The target was Amoebiasin-2 from Entamoeba histolytica.

Target sequence: AIHILTEKEDHATLHISFNDLIKIQLRTNPSTGYAWNIEYPTDTFSLSQDTIKAEPHPSGMVGFPSIREIQLKPLKVGTTTIKLGYSRPWEKGKEPLRSLTYSVVIR

Starting nanobody, numbered sequentially rather than by an antibody scheme: QLQLVESGGGLVQAGGSLRLSCTASGSTYAMGWFRQGPGKEREFVAYINLLYGNTYYADSVKGRFTISRDNAKNTLYLQMNSLKSEDTAVYYCAAGTPGSLRLKVWGKGTRVTVSS

Backbone model:
């Protein structure tokens, strides 16, 4: 199965099977320089997709939001956490504008 | 392991141009340039998001510096035009790791000296 995570699922606990997939879908506005930065245990997940899709918008509009899609595949069972921060990558030491945390139980 | 090697630094007269290069040993989603002048803290110069293609510049270099990438050579460039003495610094290349757009990997730097 594929489990969808958005900003709505912040602080939620997701229960998945080892052969399931996680798809994280988040709004982003690349024209502002802000981007989602994901932190996950690389021994627990592999990142199998990382794409950006434009949402439909009026022609010629600049700065219109897009959807960042990140797909993770479990590598082992257990309980773990995925974190994301929305920040400008070159601004070191600043707090992210938004933060997300997902708890994942993999059986 | 991602490794970054800068080149192209040197001595150049004010008003002149110089192109810096940074070769990455592997894939990355984000790269940038920082610099540290004499007695100053390291400061942001330019950034490119290789997923989305966006570029960003410090105000002090806008219109004079251009960041670009040659995907075939896995090489990041910084074209520096209309150089000023205040551009004198050690220039550092930085890159993000897979799945992260944060700049976590750094090169050793290349020295640029702008003489008047």

All structures and binding changes were computed rather than measured, reflecting how a predictive model judged each variant's interface.

## Step 1: Position 101

The first substitution was phenylalanine in place of Leu101, in the binder's third complementarity-determining region (CDR3). The starting design could not be placed reliably on the target, so the leucine had no assignable partners.

The substitution left the predicted interaction as poor as before, and it was dropped. The binding orientation remained uncertain, suggesting that a larger, aromatic side chain here was not enough to anchor the loop.

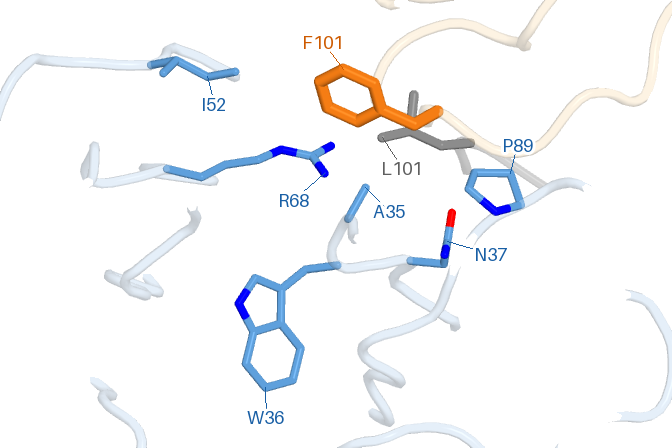
Phenylalanine (orange) in place of binder Leu101 (gray), with target residues including Ala35, Asn37 and Ile52 in blue. In every panel, a dashed line is a polar contact in that particular model; a bond that most other predictions lack is treated as absent in the text.

## Step 2: Positions 52 and 99

This step put phenylalanine in place of Tyr52 in CDR2, removing a hydroxyl, and leucine in place of Gly99 in CDR3, adding a nonpolar side chain. Neither original residue had defined contacts.

With these substitutions, the binder was predicted to hold the target just as poorly, and the starting sequence remained the working design. No dependable complex emerged to explain the result.

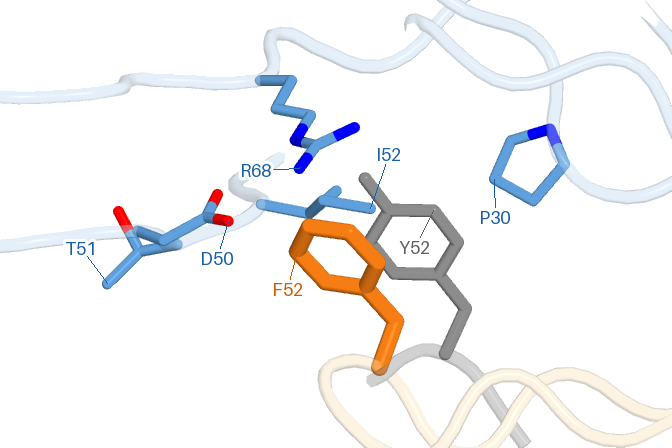
Phenylalanine in place of binder Tyr52, with target residues including Pro30, Asp50 and Ile52.

## Step 3: Positions 99, 101 and 102

CDR3, whose partners were still unknown, received isoleucine in place of Gly99, phenylalanine in place of Leu101 and lysine in place of Arg102.

Put simply, this binder was expected to stick to the target about as before, and it was set aside. Making the loop more hydrophobic while keeping its positive charge did not settle its position on the target.

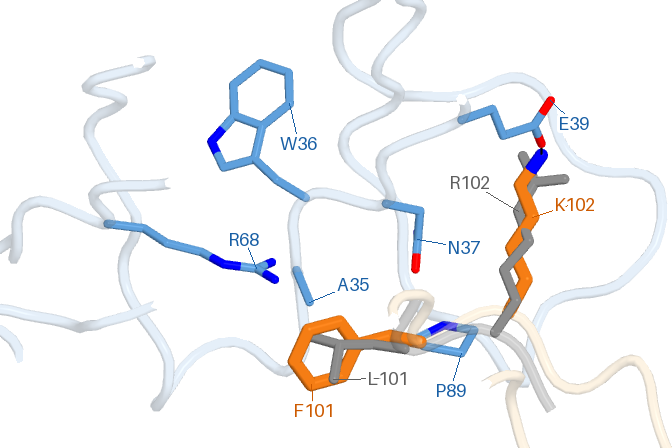
Phenylalanine and lysine in place of binder Leu101 and Arg102, with target residues including Ala35, Asn37 and Glu39.

## Step 4: Positions 51 and 52

Glutamate in place of Leu51 and alanine in place of Tyr52 added a negative charge to CDR2 and removed an aromatic ring. What the original residues touched could not be established.

When assessed, the variant performed as poorly as the working design in the prediction and was not kept. Its placement was also unresolved, so no structural reason could be given.

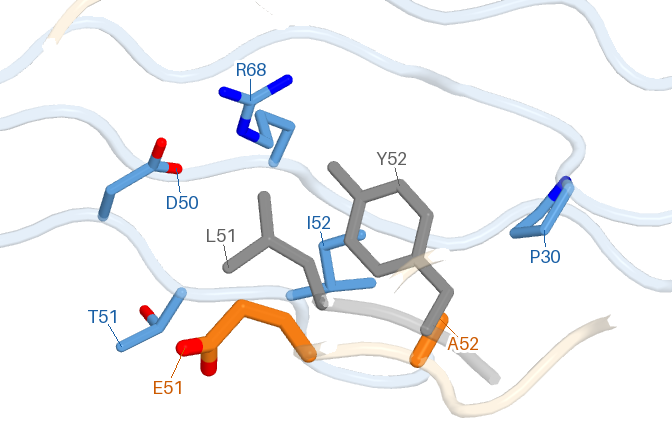
Glutamate and alanine in place of binder Leu51 and Tyr52, with target residues including Pro30, Ile52 and Arg68.

## Step 5: Positions 52, 97 and 101

Phenylalanine in place of Tyr52 in CDR2 was combined with glutamate in place of Thr97 and phenylalanine in place of Leu101 in CDR3. None of the replaced residues had established partners.

Predicted engagement of the target persisted at the same poor level, and the working design was unchanged. Adding an acidic residue to the two phenylalanines yielded no interpretable interface.

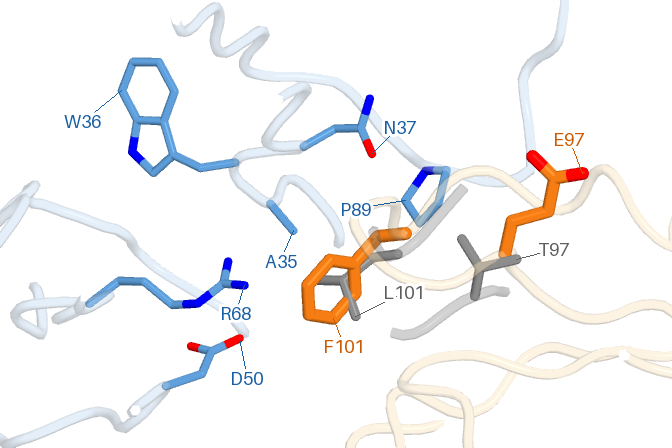
Glutamate and phenylalanine in place of binder Thr97 and Leu101, with target residues including Asn37, Asp50 and Arg68.

## Step 6: Position 56

The binder received tryptophan in place of Tyr56, at the far end of the CDR2 hairpin. The tyrosine had no reliable contacts.

Due to this substitution, the predicted interaction was slightly reinforced, and the variant became the working design. The larger indole ring may have offered more packing surface, but the complex was still too uncertain to confirm this.

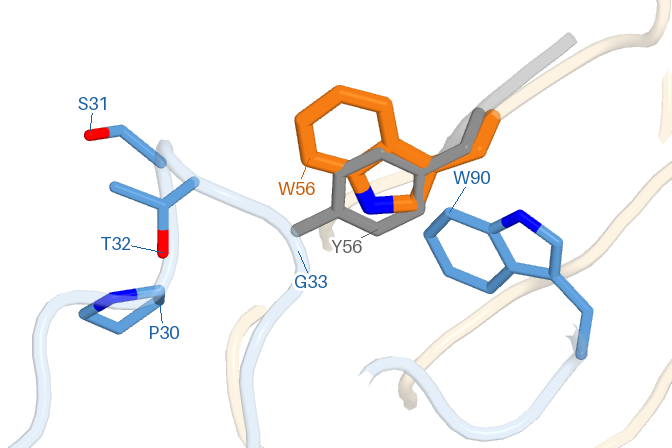
Tryptophan in place of binder Tyr56, with target residues including Ser31, Gly33 and Trp90.

## Step 7: Positions 99 and 101

Leucine in place of Gly99 and phenylalanine in place of Leu101 were introduced together into the Trp56 binder. Neither CDR3 position yet had identifiable partners.

With this pair, the binder was predicted to hold the target more firmly, and both substitutions were carried forward. A defined interface now appeared. Binder Leu99 lay against target Tyr40 and Leu47 and formed a main-chain hydrogen bond with the backbone of target Ile38. Binder Phe101 rested on target Ala35, and its backbone hydrogen-bonded to target Asn37.

The two hydrophobic side chains probably helped seat the loop so that its backbone could pair with the target. Each had appeared earlier without benefit, so the gain may have depended on their combination, on Trp56, or on both.

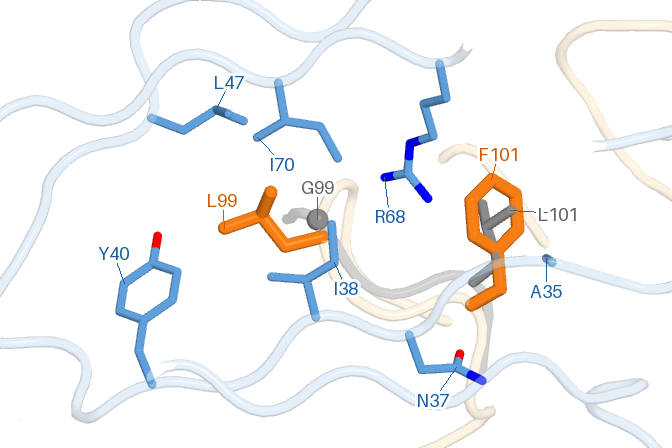
Leucine and phenylalanine in place of binder Gly99 and Leu101, with target residues including Ala35, Asn37, Ile38, Tyr40 and Leu47.

## Step 8: Positions 56, 98 and 102

This step restored tyrosine in place of Trp56 and, in CDR3, put threonine in place of Pro98 and glutamine in place of Arg102. The tryptophan had lain against target Gly33 and Trp90, and the proline backbone had hydrogen-bonded to target Arg68. The arginine had formed a salt bridge with target Glu39 and met target Asn37 through packing and a backbone hydrogen bond.

In short, these substitutions were predicted to make the binder stick far more tightly, and all three entered the working design. Binder Tyr56 kept the tryptophan's packing partners and added hydrogen bonds to the backbone of target Ser31 and Gly33. Binder Thr98 had no consistent partner, while Gln102 lay against target Asn37 and Pro89 without the salt bridge. Binder Leu99 left target Ile38, Tyr40 and Leu47 for Asp50, Thr51 and Ile52.

The tyrosine hydroxyl plausibly suited the exposed target backbone, and removing proline may have let CDR3 settle differently. No variant isolated these effects in this background, so the gain belonged to the set.

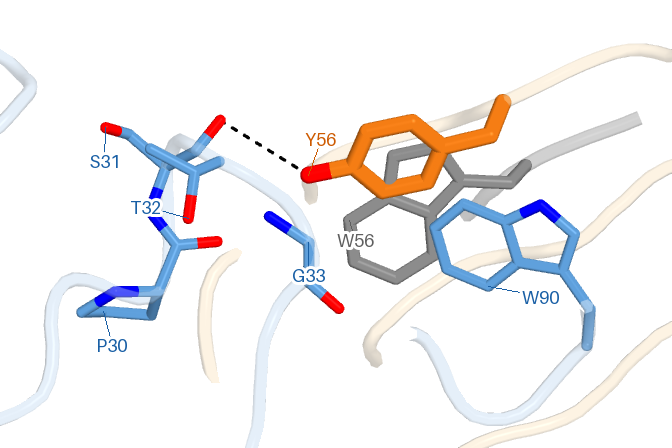
Tyrosine in place of binder Trp56, with target residues including Ser31, Gly33 and Trp90.

## Step 9: Positions 52 and 100

The binder received valine in place of Tyr52 and glutamate in place of Ser100. The CDR2 tyrosine had rested on target Pro30 and Ile52, whereas the CDR3 serine had only grazed target Ala35, Trp36, Asn37, Arg68 and Pro89.

On assessment, the variant fell far short of the working design in predicted binding and was discarded. It no longer had a dependable orientation on the target. Valine may have been too short to replace the ring, or glutamate too large and charged for the serine's space, but the two effects could not be separated.

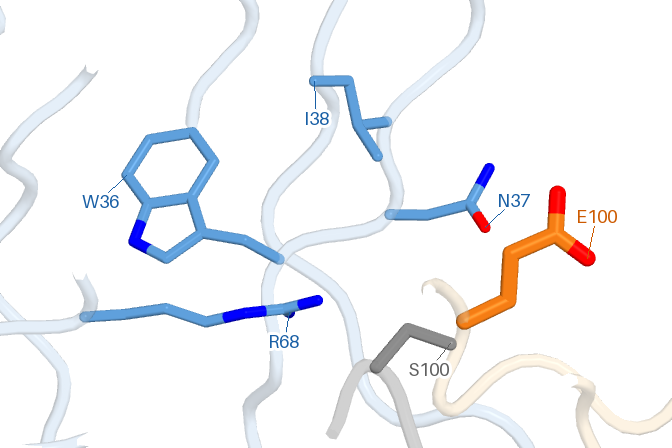
Glutamate in place of binder Ser100, with target Trp36, Asn37, Ile38 and Arg68.

## Step 10: Positions 51, 99 and 100

This step put isoleucine in place of Leu51, phenylalanine in place of Leu99 and asparagine in place of Ser100. Binder Leu51 had only brushed target Ile52, and Ser100 had made similarly light contacts. Binder Leu99 had fitted against target Asp50, Thr51, Ile52 and Arg68, its backbone hydrogen-bonding to that arginine.

Predicted engagement of the target waned sharply, and the working design was retained. Binder Ile51 remained peripheral. Phe99 kept the bond to target Arg68 but packed against target Leu47 and Asp50, away from Thr51 and Ile52. Binder Asn100 hydrogen-bonded to the backbone of target Ile38, binder Tyr29 gained packing and a hydrogen bond with target Asp50, and binder Phe101 met target Ala35.

These new contacts did not compensate, possibly because the larger residues at 99 and 100 displaced CDR3 from a better fit.

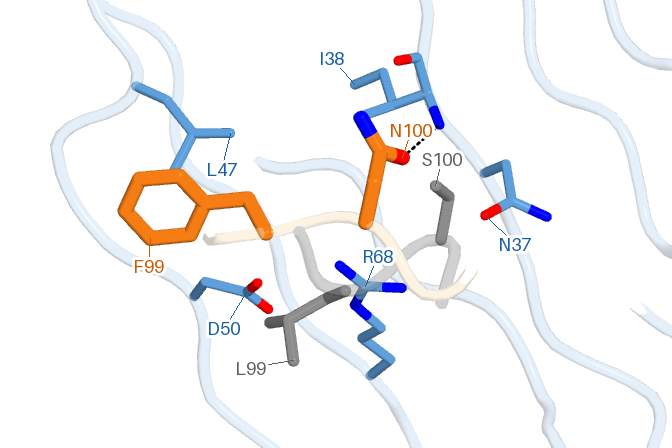
Phenylalanine and asparagine in place of binder Leu99 and Ser100, with the earlier binder superimposed on the new pose and target residues including Ile38, Leu47, Asp50 and Arg68.

## Step 11: Positions 99 and 100

CDR3 received histidine in place of Leu99 and isoleucine in place of Ser100. The leucine had contacted target Asp50 through Ile52 and Arg68, while the serine had skimmed the surface around target Trp36.

Due to these substitutions, the predicted interaction was severely undermined, and neither was kept. New contacts could not be assigned with confidence. A more polar ring at 99 may have weakened packing, and a branched side chain at 100 may have crowded the loop.

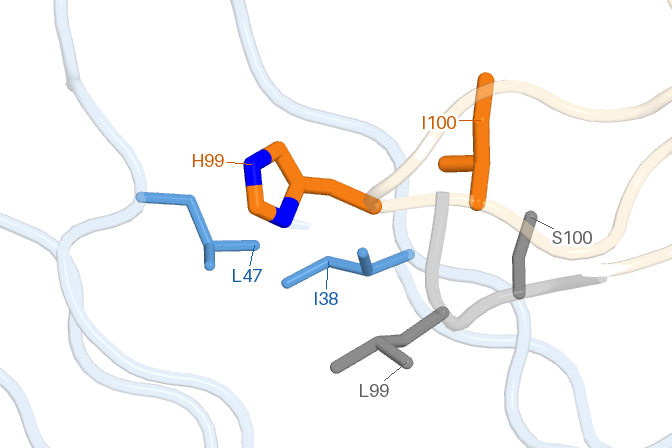
Histidine and isoleucine in place of binder Leu99 and Ser100, with the earlier binder superimposed on the new pose and target Ile38 and Leu47.

## Step 12: Position 47

The binder received leucine in place of Tyr47, on the strand leading into CDR2. The tyrosine had lain against target Pro89 and Trp90.

With leucine, the binder was predicted to hold the target about as firmly, and the working design kept tyrosine. Leucine reached the same two residues, suggesting that nonpolar contact mattered more here than the ring or hydroxyl.

The binder also shifted. Its Tyr29 hydrogen-bonded to target Asp50, and its Phe34 met target Lys92, although its Arg42 brought a like charge near that lysine. Binder Tyr56 lost its bond to target Gly33, and binder Leu99 left target Asp50 and Thr51. These gains and losses may have roughly cancelled.

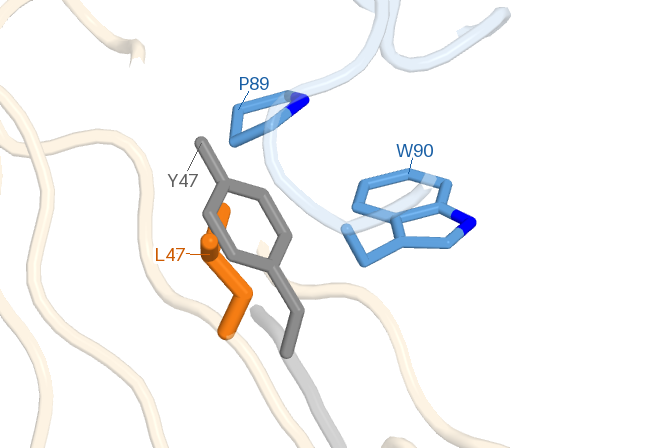
Leucine in place of binder Tyr47, with target Pro89 and Trp90.

## Step 13: Positions 47 and 51

Leucine in place of binder Tyr47 was paired with phenylalanine in place of Leu51. The original residues had, respectively, rested on target Pro89 and Trp90 and lightly touched target Ile52.

Put simply, this binder was expected to stick much as before, and it was not adopted. Binder Leu47 preserved the tyrosine's contacts, and Phe51 reached target Asp50 and Thr51. As the binder shifted, its Leu99 exchanged those two partners for target Tyr40, and its Tyr56 lost the bond to target Gly33. Binder Tyr29 hydrogen-bonded to target Asp50, and binder Asn54 met target Pro30. Contact appeared to have been redistributed without net benefit.

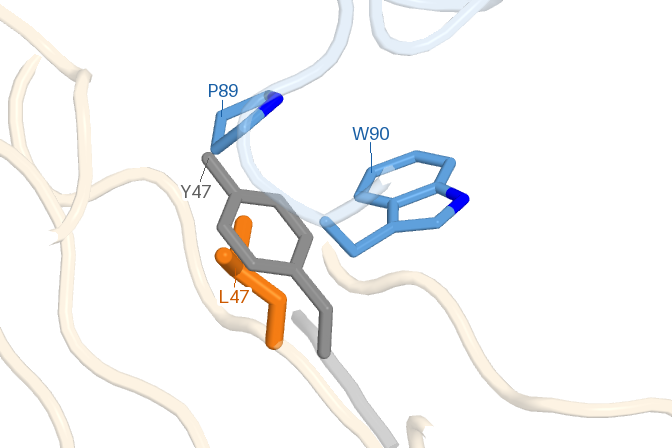
Leucine in place of binder Tyr47 in the double variant, with target Pro89 and Trp90.

## Step 14: Positions 99 and 102

CDR3 received tryptophan in place of Leu99 and lysine in place of Gln102. The leucine had sat against target Asp50, Thr51, Ile52 and Arg68, and the glutamine against target Asn37 and Pro89.

When assessed, the variant greatly underperformed the working design in predicted binding and was dropped. Its position on the target became uncertain. The indole may have been too bulky for the leucine's site, although a penalty from the charged lysine could not be excluded.

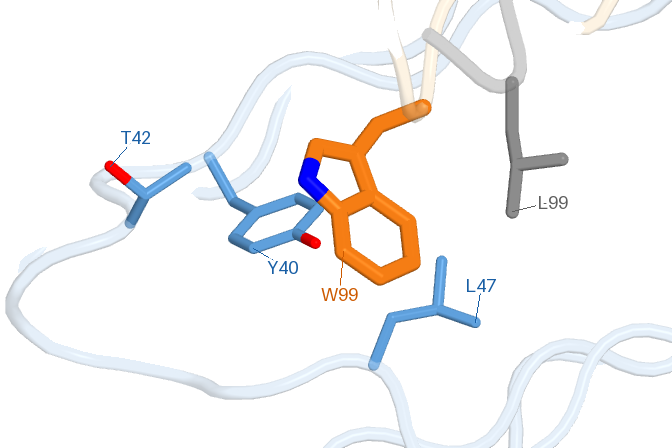
Tryptophan in place of binder Leu99, with the earlier binder superimposed on the new pose and target Tyr40, Thr42 and Leu47.

## Final design and target preferences

The best design came from step 8. It carried threonine in place of Pro98, leucine in place of Gly99, phenylalanine in place of Leu101 and glutamine in place of Arg102. Its predicted binding was far better than that of the starting design, and its interface was modelled with moderate confidence.

Final sequence: QLQLVESGGGLVQAGGSLRLSCTASGSTYAMGWFRQGPGKEREFVAYINLLYGNTYYADSVKGRFTISRDNAKNTLYLQMNSLKSEDTAVYYCAAGTTLSFQLKVWGKGTRVTVSS

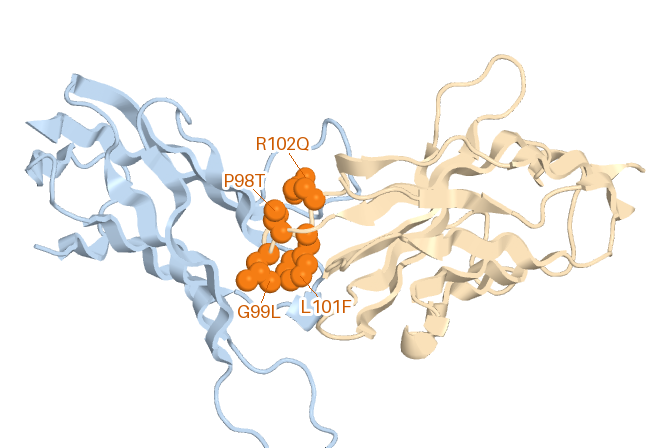
The whole final complex, with the target in pale blue, the binder in pale orange and side chains that differ from the start as orange spheres.

The predictions favored a CDR3 with a medium-sized aliphatic residue at 99, where leucine met target Asp50, Thr51, Ile52 and Arg68, together with phenylalanine at 101 against target Ile52. These were accompanied by threonine at 98, a small serine at 100 and a neutral glutamine at 102 beside target Asn37 and Pro89. A salt bridge to target Glu39 was not required.

Outside CDR3, aromatic residues carried the modelled interface. Binder Phe44, Tyr47 and Tyr56 gathered around target Trp90, with Tyr56 also hydrogen-bonding to the target backbone, and binder Tyr52 covered target Pro30 and Ile52. Leucine was tolerated at 47, with or without phenylalanine at 51.

Once this interface had formed, the predictions disfavored variants with a ring at 99, a residue larger than serine at 100 or valine at 52. Each was tested only alongside other substitutions, so these were probable rather than proven features to avoid.